# Mutational analysis of a minibinder against the chaperone FliS

Target, the flagellar secretion chaperone FliS from Colwelliaceae: MTHASLKKYQQVNKSAAQEASPYQLVAMLFQKLLDNIATAKGAITQKNYAKKGTELSNAIAIIGVLEASLDFEQGGEISNNLASIYAFCSQELLAASASNDIDKLNEVAQVLIPIKSGWSDIPLESQDKVSF

Starting design, a 94-residue minibinder: SERDKRRRIRELRRGIRRARRQLRRVARGEGPFSSEAHRIFMYPILEGYIAIFERKIRRLAEEGADEEEVEELRRELEELRREYEEAYRRFRAQ

The predicted pose of the binder on its target:
């Protein structure tokens, strides 16, 4: 049922990966993750709980991809710290979905927004050399 | 339970102290933080930790954890936050 969506994500990542760096792929995932959270907040406000469930499920799946992309050998402490933060965010998104808690969604976004911004701030000449 | 809350307090205190040590290493450029890319990215990660610690302390207080221990955690987190803001300001100014 969701195999087409997963295959589409895998195809987009692989097709874009031929021209996109690992840095750019992670940046795209952070953006999609934040978009899913924002859309879920709106869905809760509109009492569209089916849409909220879909959006937050997609957000949790994106966190799974980010976790799986971590390079602990090269990233060391950075990768360990990201893994801890990803685990916290995933747990909180699941809880927020169960309770329709917009405040929890805002707090998860508060954690993730600085990380996305920091990722984007890595200098262009360094982007091909970063591995986390 | 009271045993669970005491365990969570100990873990949170260790986490805050670990984050302070990491901040000092980042600010000094030690180990992997001699790399500018690692330093650039570690500051927002530390900001994320501060947000997480604040939430966990608030949850402990709401659950009736020992007031003296909660207040001590708040003080340690405020020290971390102040050190973070100073280090990040210096980093951005260079």
């Amino acid at each position: 049922m969701t195999h087409a969506s997963l295959k589409k994500y895998q195809q987009v990542n692989k097709s874009a990966a031929q021209e996109a760096s690992p840095y750019q792929l992670v940046a795209m995932l952070f953006q999609k993750l934040l978009d899913n959270i924002a859309t879920a907040k709106g869905a809760i406000t509109q009492k569209n709980y089916a849409k909220k469930g879909t959006e937050l499920s997609n957000a949790i799946a994106i966190i799974g991809v980010l976790e799986a992309s971590l390079d602990f050998e090269q990233g060391g402490e950075i990768s360990n710290n990201l893994a801890s933060i990803y685990a916290f965010c995933s747990q909180e998104l699941l809880a927020a979905s169960a309770s329709n808690d917009i405040d929890k969604l805002n707090e998860v976004a508060q954690v993730l927004i600085p990380i996305k911004s920091g990722w984007s701030d890595i200098p262009l000449e360094s982007q091909d050399k970063v591995s986390f | 339970s009271e045993r669970d809350k005491r365990r969570r307090i100990r873990e949170l205190r260790r986490g805050i102290r670990r984050a302070r040590r990491q901040l000092r290493r980042v600010a000094r450029g030690e180990g992997p933080f001699s790399s500018e890319a690692h330093r650039i990215f570690m500051y927002p990660i530390l900001e994320g930790y501060i947000a997480i610690f604040e939430r966990k302390i608030r949850r402990l207080a709401e659950e009736g954890a020992d007031e003296e221990e909660v207040e001590e955690l708040r003080r340690e987190l405020e020290e971390l936050r102040r050190e973070y803001e100073e280090a990040y300001r210096r980093f951005r100014a260079q």

All structures were computed, and each effect described here reflects how a prediction model rated the interface, with nothing measured in the laboratory.

The site was a largely helical, nonpolar surface with polar edges. Binder helix 2 lay along it, placing F41 among target I78, L82, I115, G118, W119 and F132, with binder I45 and Y49 continuing toward target I85. One end of this helix met target P123, while the other reached target F88, E107 and V111. Binder helix 1 and the following loop bordered target E77, I78 and N81.

Each variant introduced two mutations into the incumbent, meaning the best binder up to that point, and was compared with it.

## The contact face of helix 2

I40N+I52V underperformed the starting design in silico. Binder I40 had rested against target D121 and P123, and binder I52 against target F88 and V111. The variant could not be placed reliably, so its contacts were unknown. Both mutations removed nonpolar surface, but their effects could not be separated, and the starting design was kept.

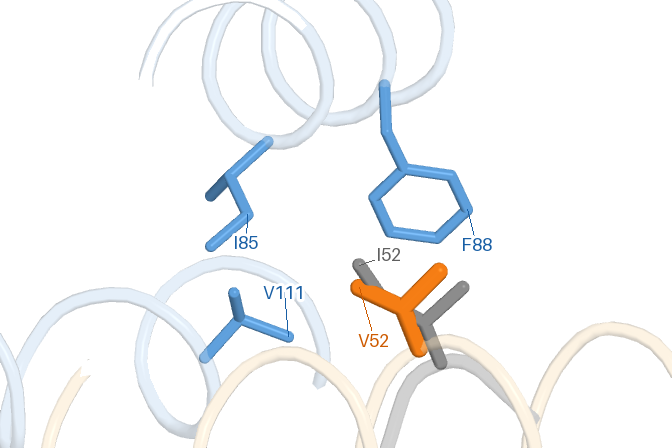
I52V beside target I85, F88 and V111, with the old side chain in gray, the new one in orange and target residues in blue. Throughout, dashed lines are the polar contacts of just the one model drawn; a bond that most other predictions lack is treated as absent in the text.

H38A+R82E left the modelled interaction essentially unchanged and was not adopted. Alanine gave up most of the packing of binder H38 against target I78 and F132, while binder Y49 picked up a contact with target S84. Binder position 82, on helix 3, had no consistent partner in either form. The histidine's packing therefore appeared dispensable.

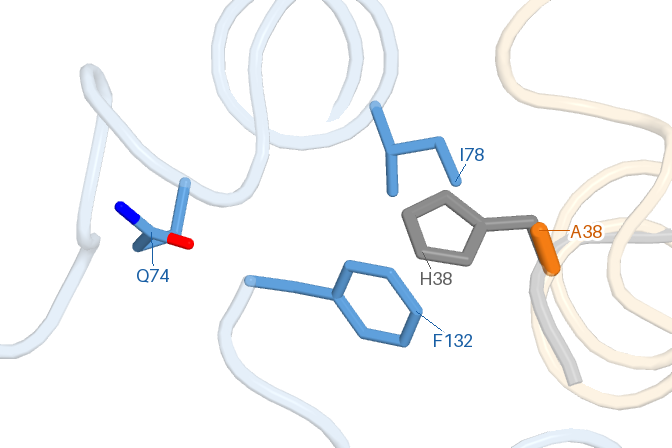
H38A near target Q74, I78 and F132.

A37M+I45V produced a large predicted loss. Binder A37 had grazed target I122, S126, V130 and F132, and binder I45 had lain against target I78, N81 and L82. Methionine may have crowded the first site, or valine may have left a gap at the second, but no dependable arrangement emerged to distinguish these possibilities.

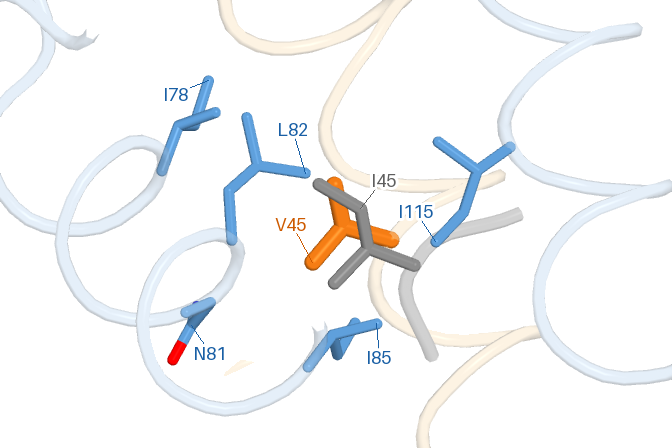
I45V among target I78, N81, L82, I85 and I115.

With F41K+P44R, the modelled interface deteriorated sharply, and the binder's position became uncertain. Lysine replaced the ring that had occupied the target's nonpolar pocket, and arginine replaced a proline lying against target P114 and G118. Burying charges without compensating partners is costly, which probably made this pair a poor match for the surface.

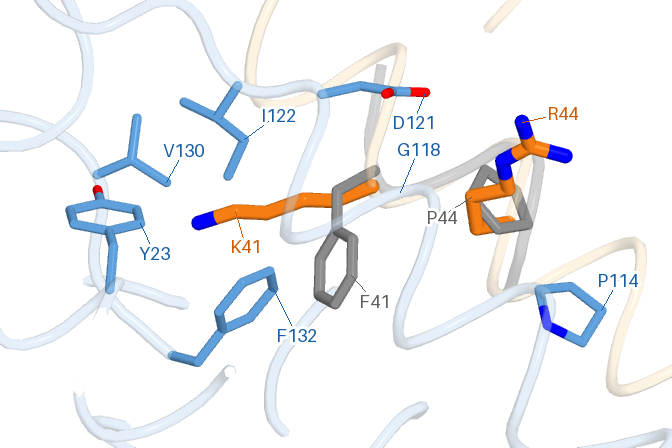
F41K+P44R with nearby target residues, including P114, G118, D121 and F132.

P44G+I52V gave a large predicted gain and became the incumbent. Where binder P44 had pressed on target P114 and G118, glycine only skimmed target P114 and I115. Binder V52 retained the contacts with target F88 and V111, and binder A51 now reached target V111, although binder Y49 lost its hydrogen bonds to target N81. Proline disrupts helical hydrogen bonding, so its removal may have let helix 2 settle more favorably. I52V had also appeared in an inferior variant, which pointed toward P44G without isolating it.

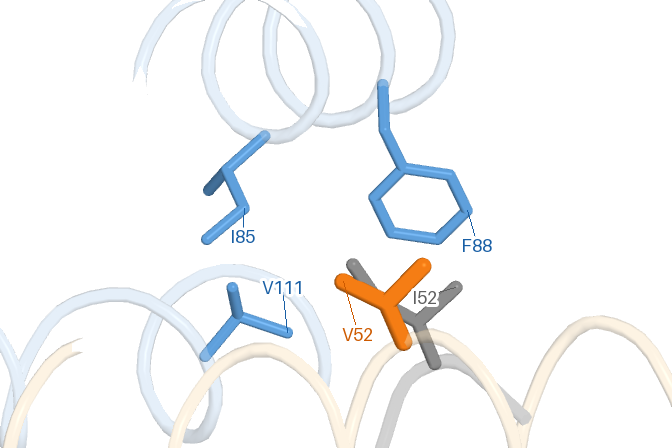
I52V facing target I85, F88 and V111.

## The nonpolar pocket and its rim

F41Y+G48I was far inferior to the new incumbent by the score, and yielded no trustworthy complex. Tyrosine added a hydroxyl to a ring surrounded by nonpolar target residues such as I78, L82 and W119. Isoleucine added bulk where binder G48 had lightly touched target V111, P114 and I115. Either an unsatisfied polar group or crowding between the helices could have been responsible.

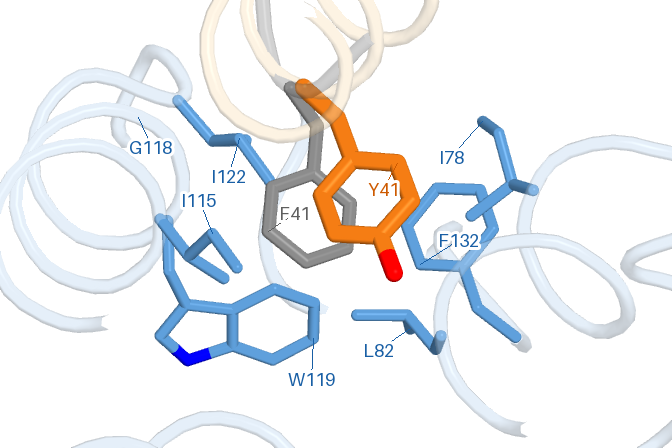
F41Y, with the variant superimposed on the earlier design's pose, among target residues including I78, L82, W119 and F132.

E36L+E47K outperformed the incumbent in silico, and both mutations were carried forward. Leucine made a packing contact with target P123, which binder E36 had only brushed, while binder K47 lay against target P114 as the glutamate had. A nonpolar side chain suits a proline ring, offering one explanation. The pair also made the binder more positive near a site with several acidic residues, so neither mutation could be credited alone.

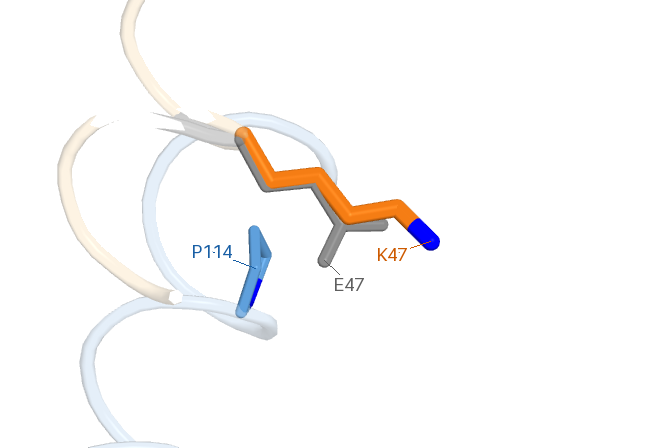
E47K next to target P114.

The modelled interaction became much weaker with F41Y+K56E. Binder F41 had filled the pocket and binder K56 had leaned on target F88, but the variant had no reliable placement. Both tyrosine variants had now behaved this way, suggesting that the pocket disfavored the hydroxyl, although the charge reversal could have contributed.

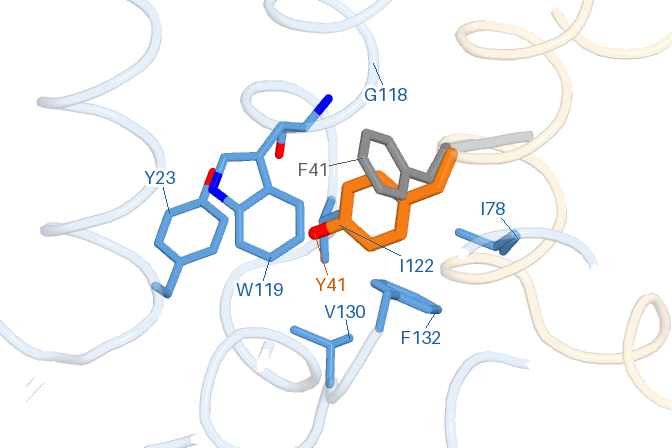
F41Y, with the variant overlaid on the earlier design's pose, near target residues including Y23, I78, W119 and F132.

F41L+Y49L performed about as well as the incumbent in silico and did not replace it. Binder L41 kept target I78, W119 and F132 but no longer reached target L82, I115 or G118. Binder L49 still covered target N81 and I85, without the tyrosine's hydrogen bond to target S84. Nearby, binder H38 exchanged its packing on target F132 for a hydrogen bond to the backbone of target S131, and binder I40 gained target I122. These adjustments may have offset the smaller pocket residue.

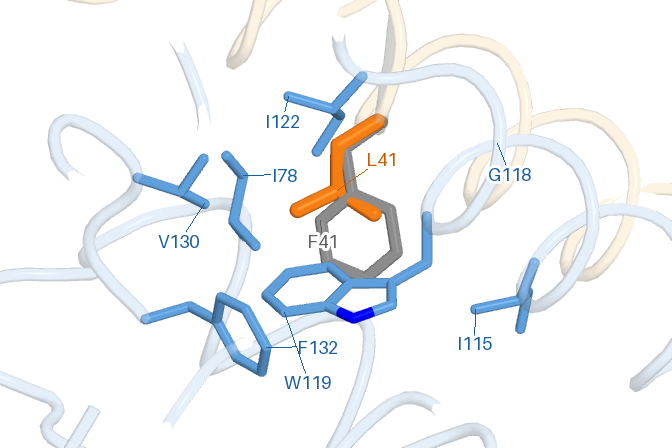
F41L surrounded by target residues including I78, I115, W119 and F132.

H38E+M42F led to a large predicted loss. Binder E38 preserved the contacts with target I78 and F132, but set a charge against them, and binder F42 engaged target I78 less than methionine had. Binder F41 also lost target G118, while binder I45 lost target N81 and I115. Since alanine had been tolerated at binder position 38, the added charge or the rigid new ring seemed a likelier cause than the absence of histidine.

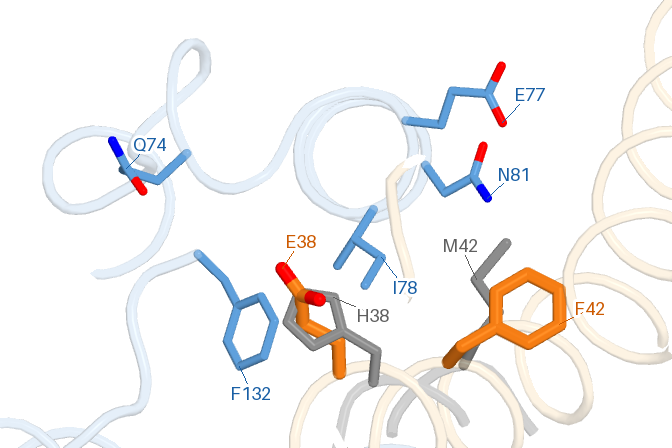
H38E+M42F alongside target Q74, E77, I78, N81 and F132.

## The binder loop and the polar margins

R25E+F33L weakened the modelled interaction. The salt bridge from binder R25 to target E77 disappeared, and glutamate found no stable partner. Binder L33 continued to contact target I78, and binder M42 gained target E77. Replacing a favorable charge with one that could repel the target was a plausible cause, though the smaller loop residue may also have mattered.

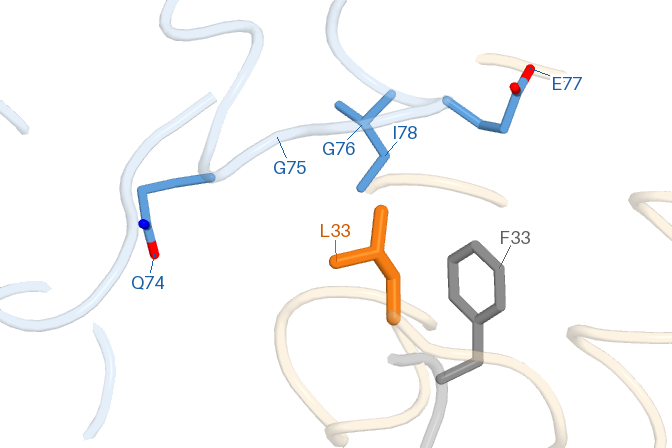
F33L, with the old binder superimposed on the new pose, beside target Q74, G75, G76, E77 and I78.

A37S+A51N underperformed by a wide margin in silico. Serine formed a hydrogen bond to target S126, which alanine had scarcely reached, and asparagine bonded to the backbone of target Q110 while staying against target V111. Meanwhile, binder M42 lost target I78, binder Y49 shifted its hydrogen bonding from target S84 to N81, and binder R55 approached the like-charged target K104. The new bonds apparently did not repay these disturbances and the cost of stripping water from polar groups.

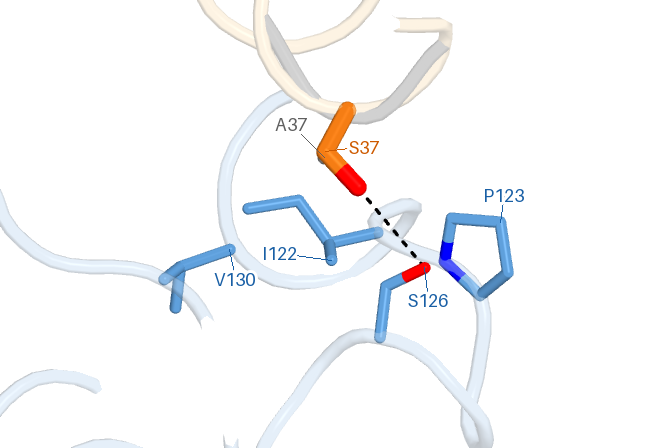
A37S near target I122, P123, S126 and V130.

The modelled interface deteriorated greatly with F33N+L46N. Binder F33 had covered target I78, whereas asparagine made only glancing contact with target Q74, G75 and G76. Binder position 46 lost its slight contact with target N81. The changes extended to binder I45, which lost target N81 and I115, and binder Y49, which lost its bond to target S84. One or both nonpolar residues may have helped hold helix 2 in position.

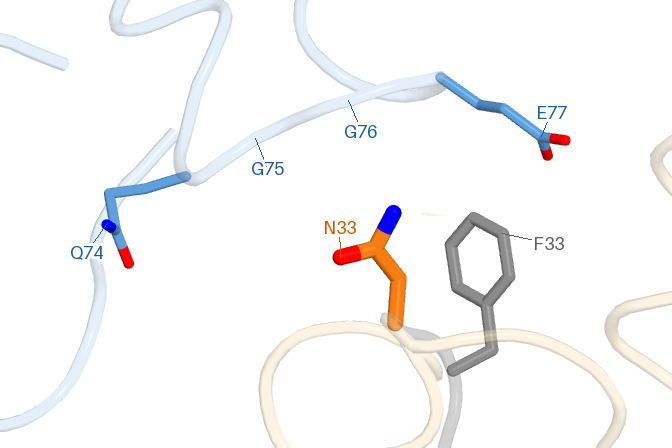
F33N, with the old binder overlaid on the new pose, next to target Q74, G75, G76 and E77.

## The pocket and the ends of helix 2

F41M+R58M was inferior by the score. Binder M41 retained much of the pocket and added target I122, but missed target L82 and I115. Binder M58 could not maintain the salt bridge to target E107. Other contacts also lapsed, including binder Q22 with target N81 and binder F33 with target I78. A flexible chain may have seated the helix less well than the ring, although the lost charge confounded that reading.

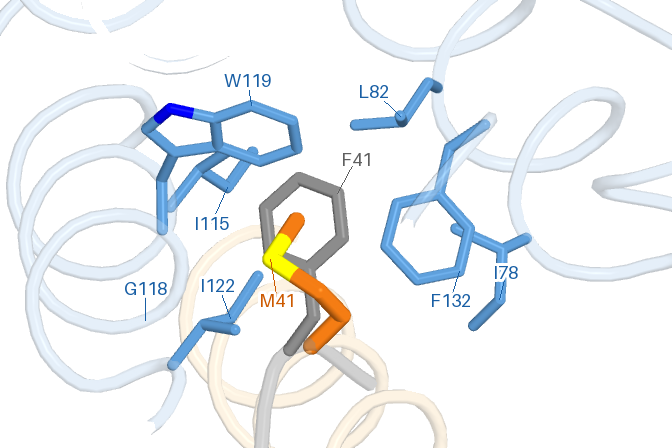
F41M among target I78, L82, I115, G118, W119, I122 and F132.

For L36M+F41L, the predicted loss was large. Methionine did not sustain the contact of binder L36 with target P123, and binder L41 again reached only target I78, W119 and F132. Binder R55 also moved close to target K104. Because F41L had been tolerated alongside Y49L, its effect may have depended on its partner, or L36M may have accounted for much of the loss.

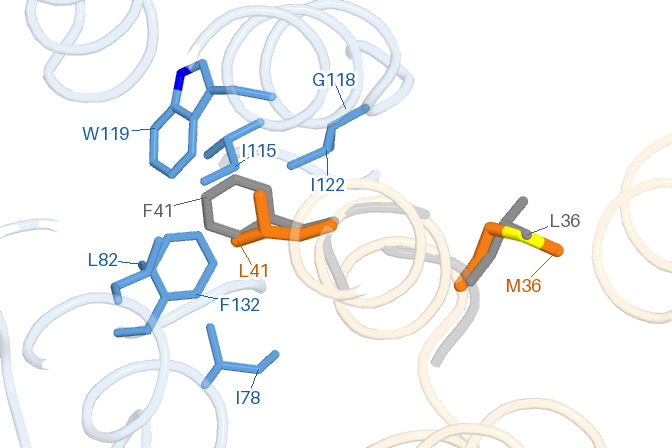
F41L+L36M, shown with target residues including I78, L82, W119 and F132.

## The flanks around target E77 and F88

P32Q+R55I strengthened the modelled interaction and became the incumbent. Binder P32 had lacked a consistent contact, whereas glutamine hydrogen-bonded to the backbone of target G75 and E77. At the opposite flank, binder I55 kept the arginine's packing against target E107 and added target F88, an aromatic partner suited to isoleucine. Binder R59 gained a salt bridge to target E92 and binder I40 reached target I122, while binder I45 lost target I115. Either flank could have supplied the benefit.

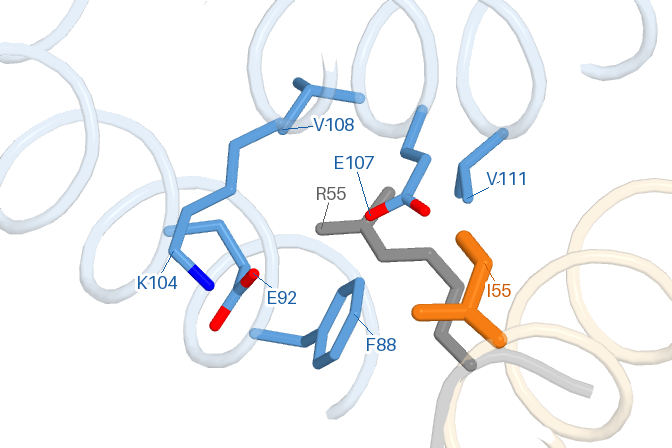
R55I amid target F88, E92, K104, E107, V108 and V111.

K47E+Y49M brought no appreciable predicted change, and the incumbent was retained. Binder position 47 contacted target P114 with either charge. Binder M49 covered target N81 and I85 but made no hydrogen bond to target S84. Together with the Y49L variant, this suggested that packing mattered more than the hydroxyl there. It also hinted that the earlier gain from E36L+E47K owed more to the leucine.

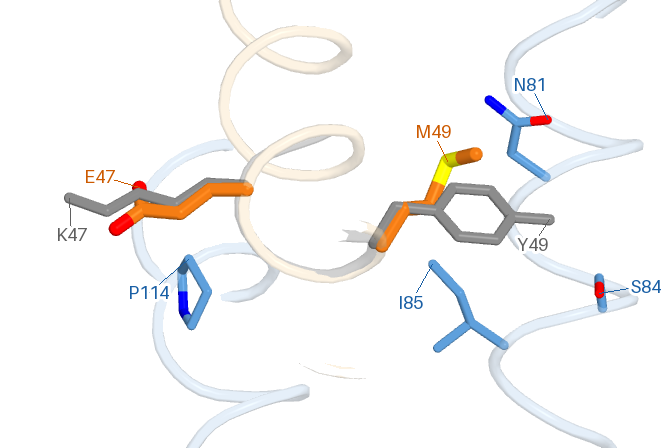
Y49M+K47E with target N81, S84, I85 and P114.

Q32P+V52I, which restored two starting residues, was roughly level with the incumbent by the score and was not kept. Proline gave up the backbone bonds to target G75 and E77, while isoleucine added target I85 to the contacts with target F88 and V111. Unless the two effects cancelled, this favored R55I and P44G as the main contributors to their respective gains.

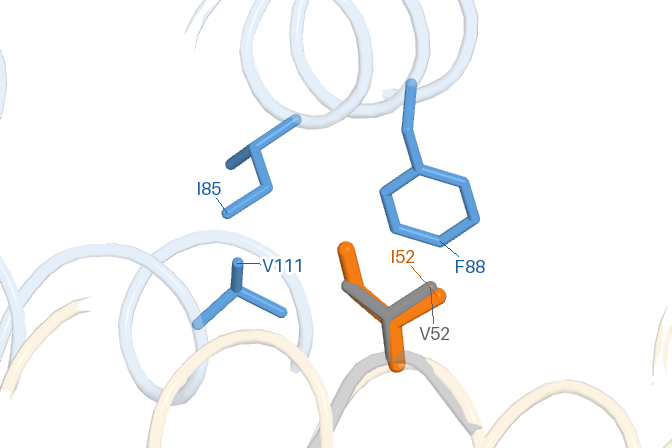
V52I against target I85, F88 and V111.

The modelled interface neither improved nor deteriorated appreciably with R25H+R58Q, so the incumbent stood. Neither new residue held a target contact. Binder R25 had by then been only marginally engaged with target E77, leaving little to lose. Binder R58 had formed a salt bridge with target E107, which may have been expendable because binder R59 paired with the same glutamate.

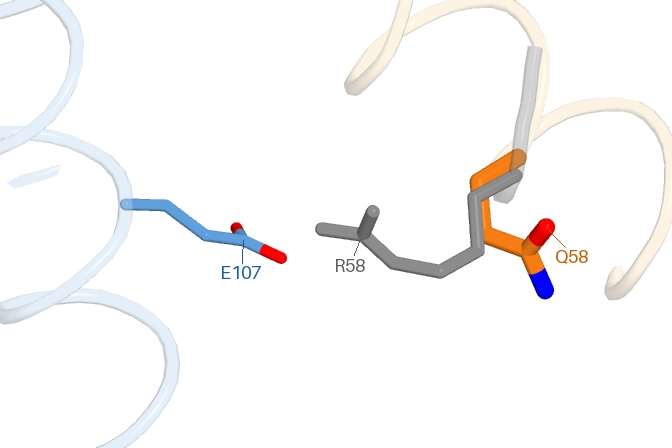
R58Q beside target E107.

## The interface as a whole

The best design carried P32Q+E36L+P44G+E47K+I52V+R55I. It was far superior to the starting design by the score, and its interface was predicted with confidence.

Its sequence: SERDKRRRIRELRRGIRRARRQLRRVARGEGQFSSLAHRIFMYGILKGYIAVFEIKIRRLAEEGADEEEVEELRRELEELRREYEEAYRRFRAQ

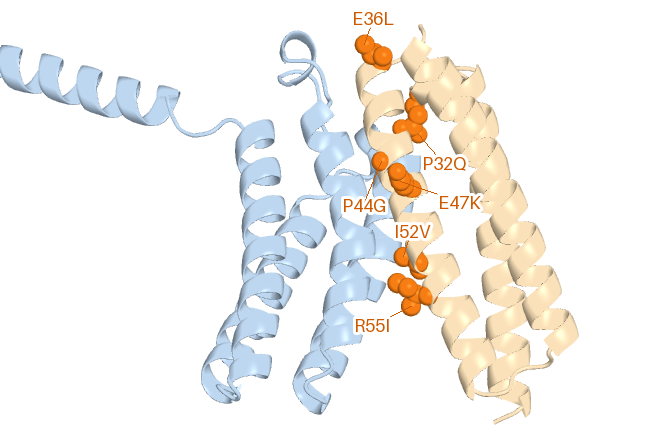
The whole final complex, with the target in pale blue, the binder in pale orange and side chains that differ from the start as orange spheres.

The predictions favored a helix with an extended nonpolar face. At its center, binder F41 filled the pocket lined by target I78, L82, I115, W119 and F132, supported by binder F33, M42 and I45 around target I78. No variant replacing F41 came out ahead, and leucine was tolerated in only one pairing. Small residues at binder positions 37, 44, 48 and 51 appeared to suit the close approach to the target, notably glycine in place of proline at 44.

Toward the ends of the helix, the predictions favored aliphatic residues: binder L36 and I40 near target P123, valine or isoleucine at binder position 52, and binder I55 against target F88. Binder position 49 accepted tyrosine, leucine or methionine over target N81 and I85. The charges at binder positions 47 and 58 and the hydrogen bonds from binder Q32 seemed optional.

With the caveat that mutations were always tested in pairs, the predictions argued against a charge or hydroxyl at binder position 41, glutamate at 25 or 38, and polar replacements along the nonpolar face. They also disfavored added bulk at binder positions 37, 42 and 48 and a shorter side chain at 45. Well-fitted nonpolar packing was a better guide to predicted gains than additional hydrogen bonds.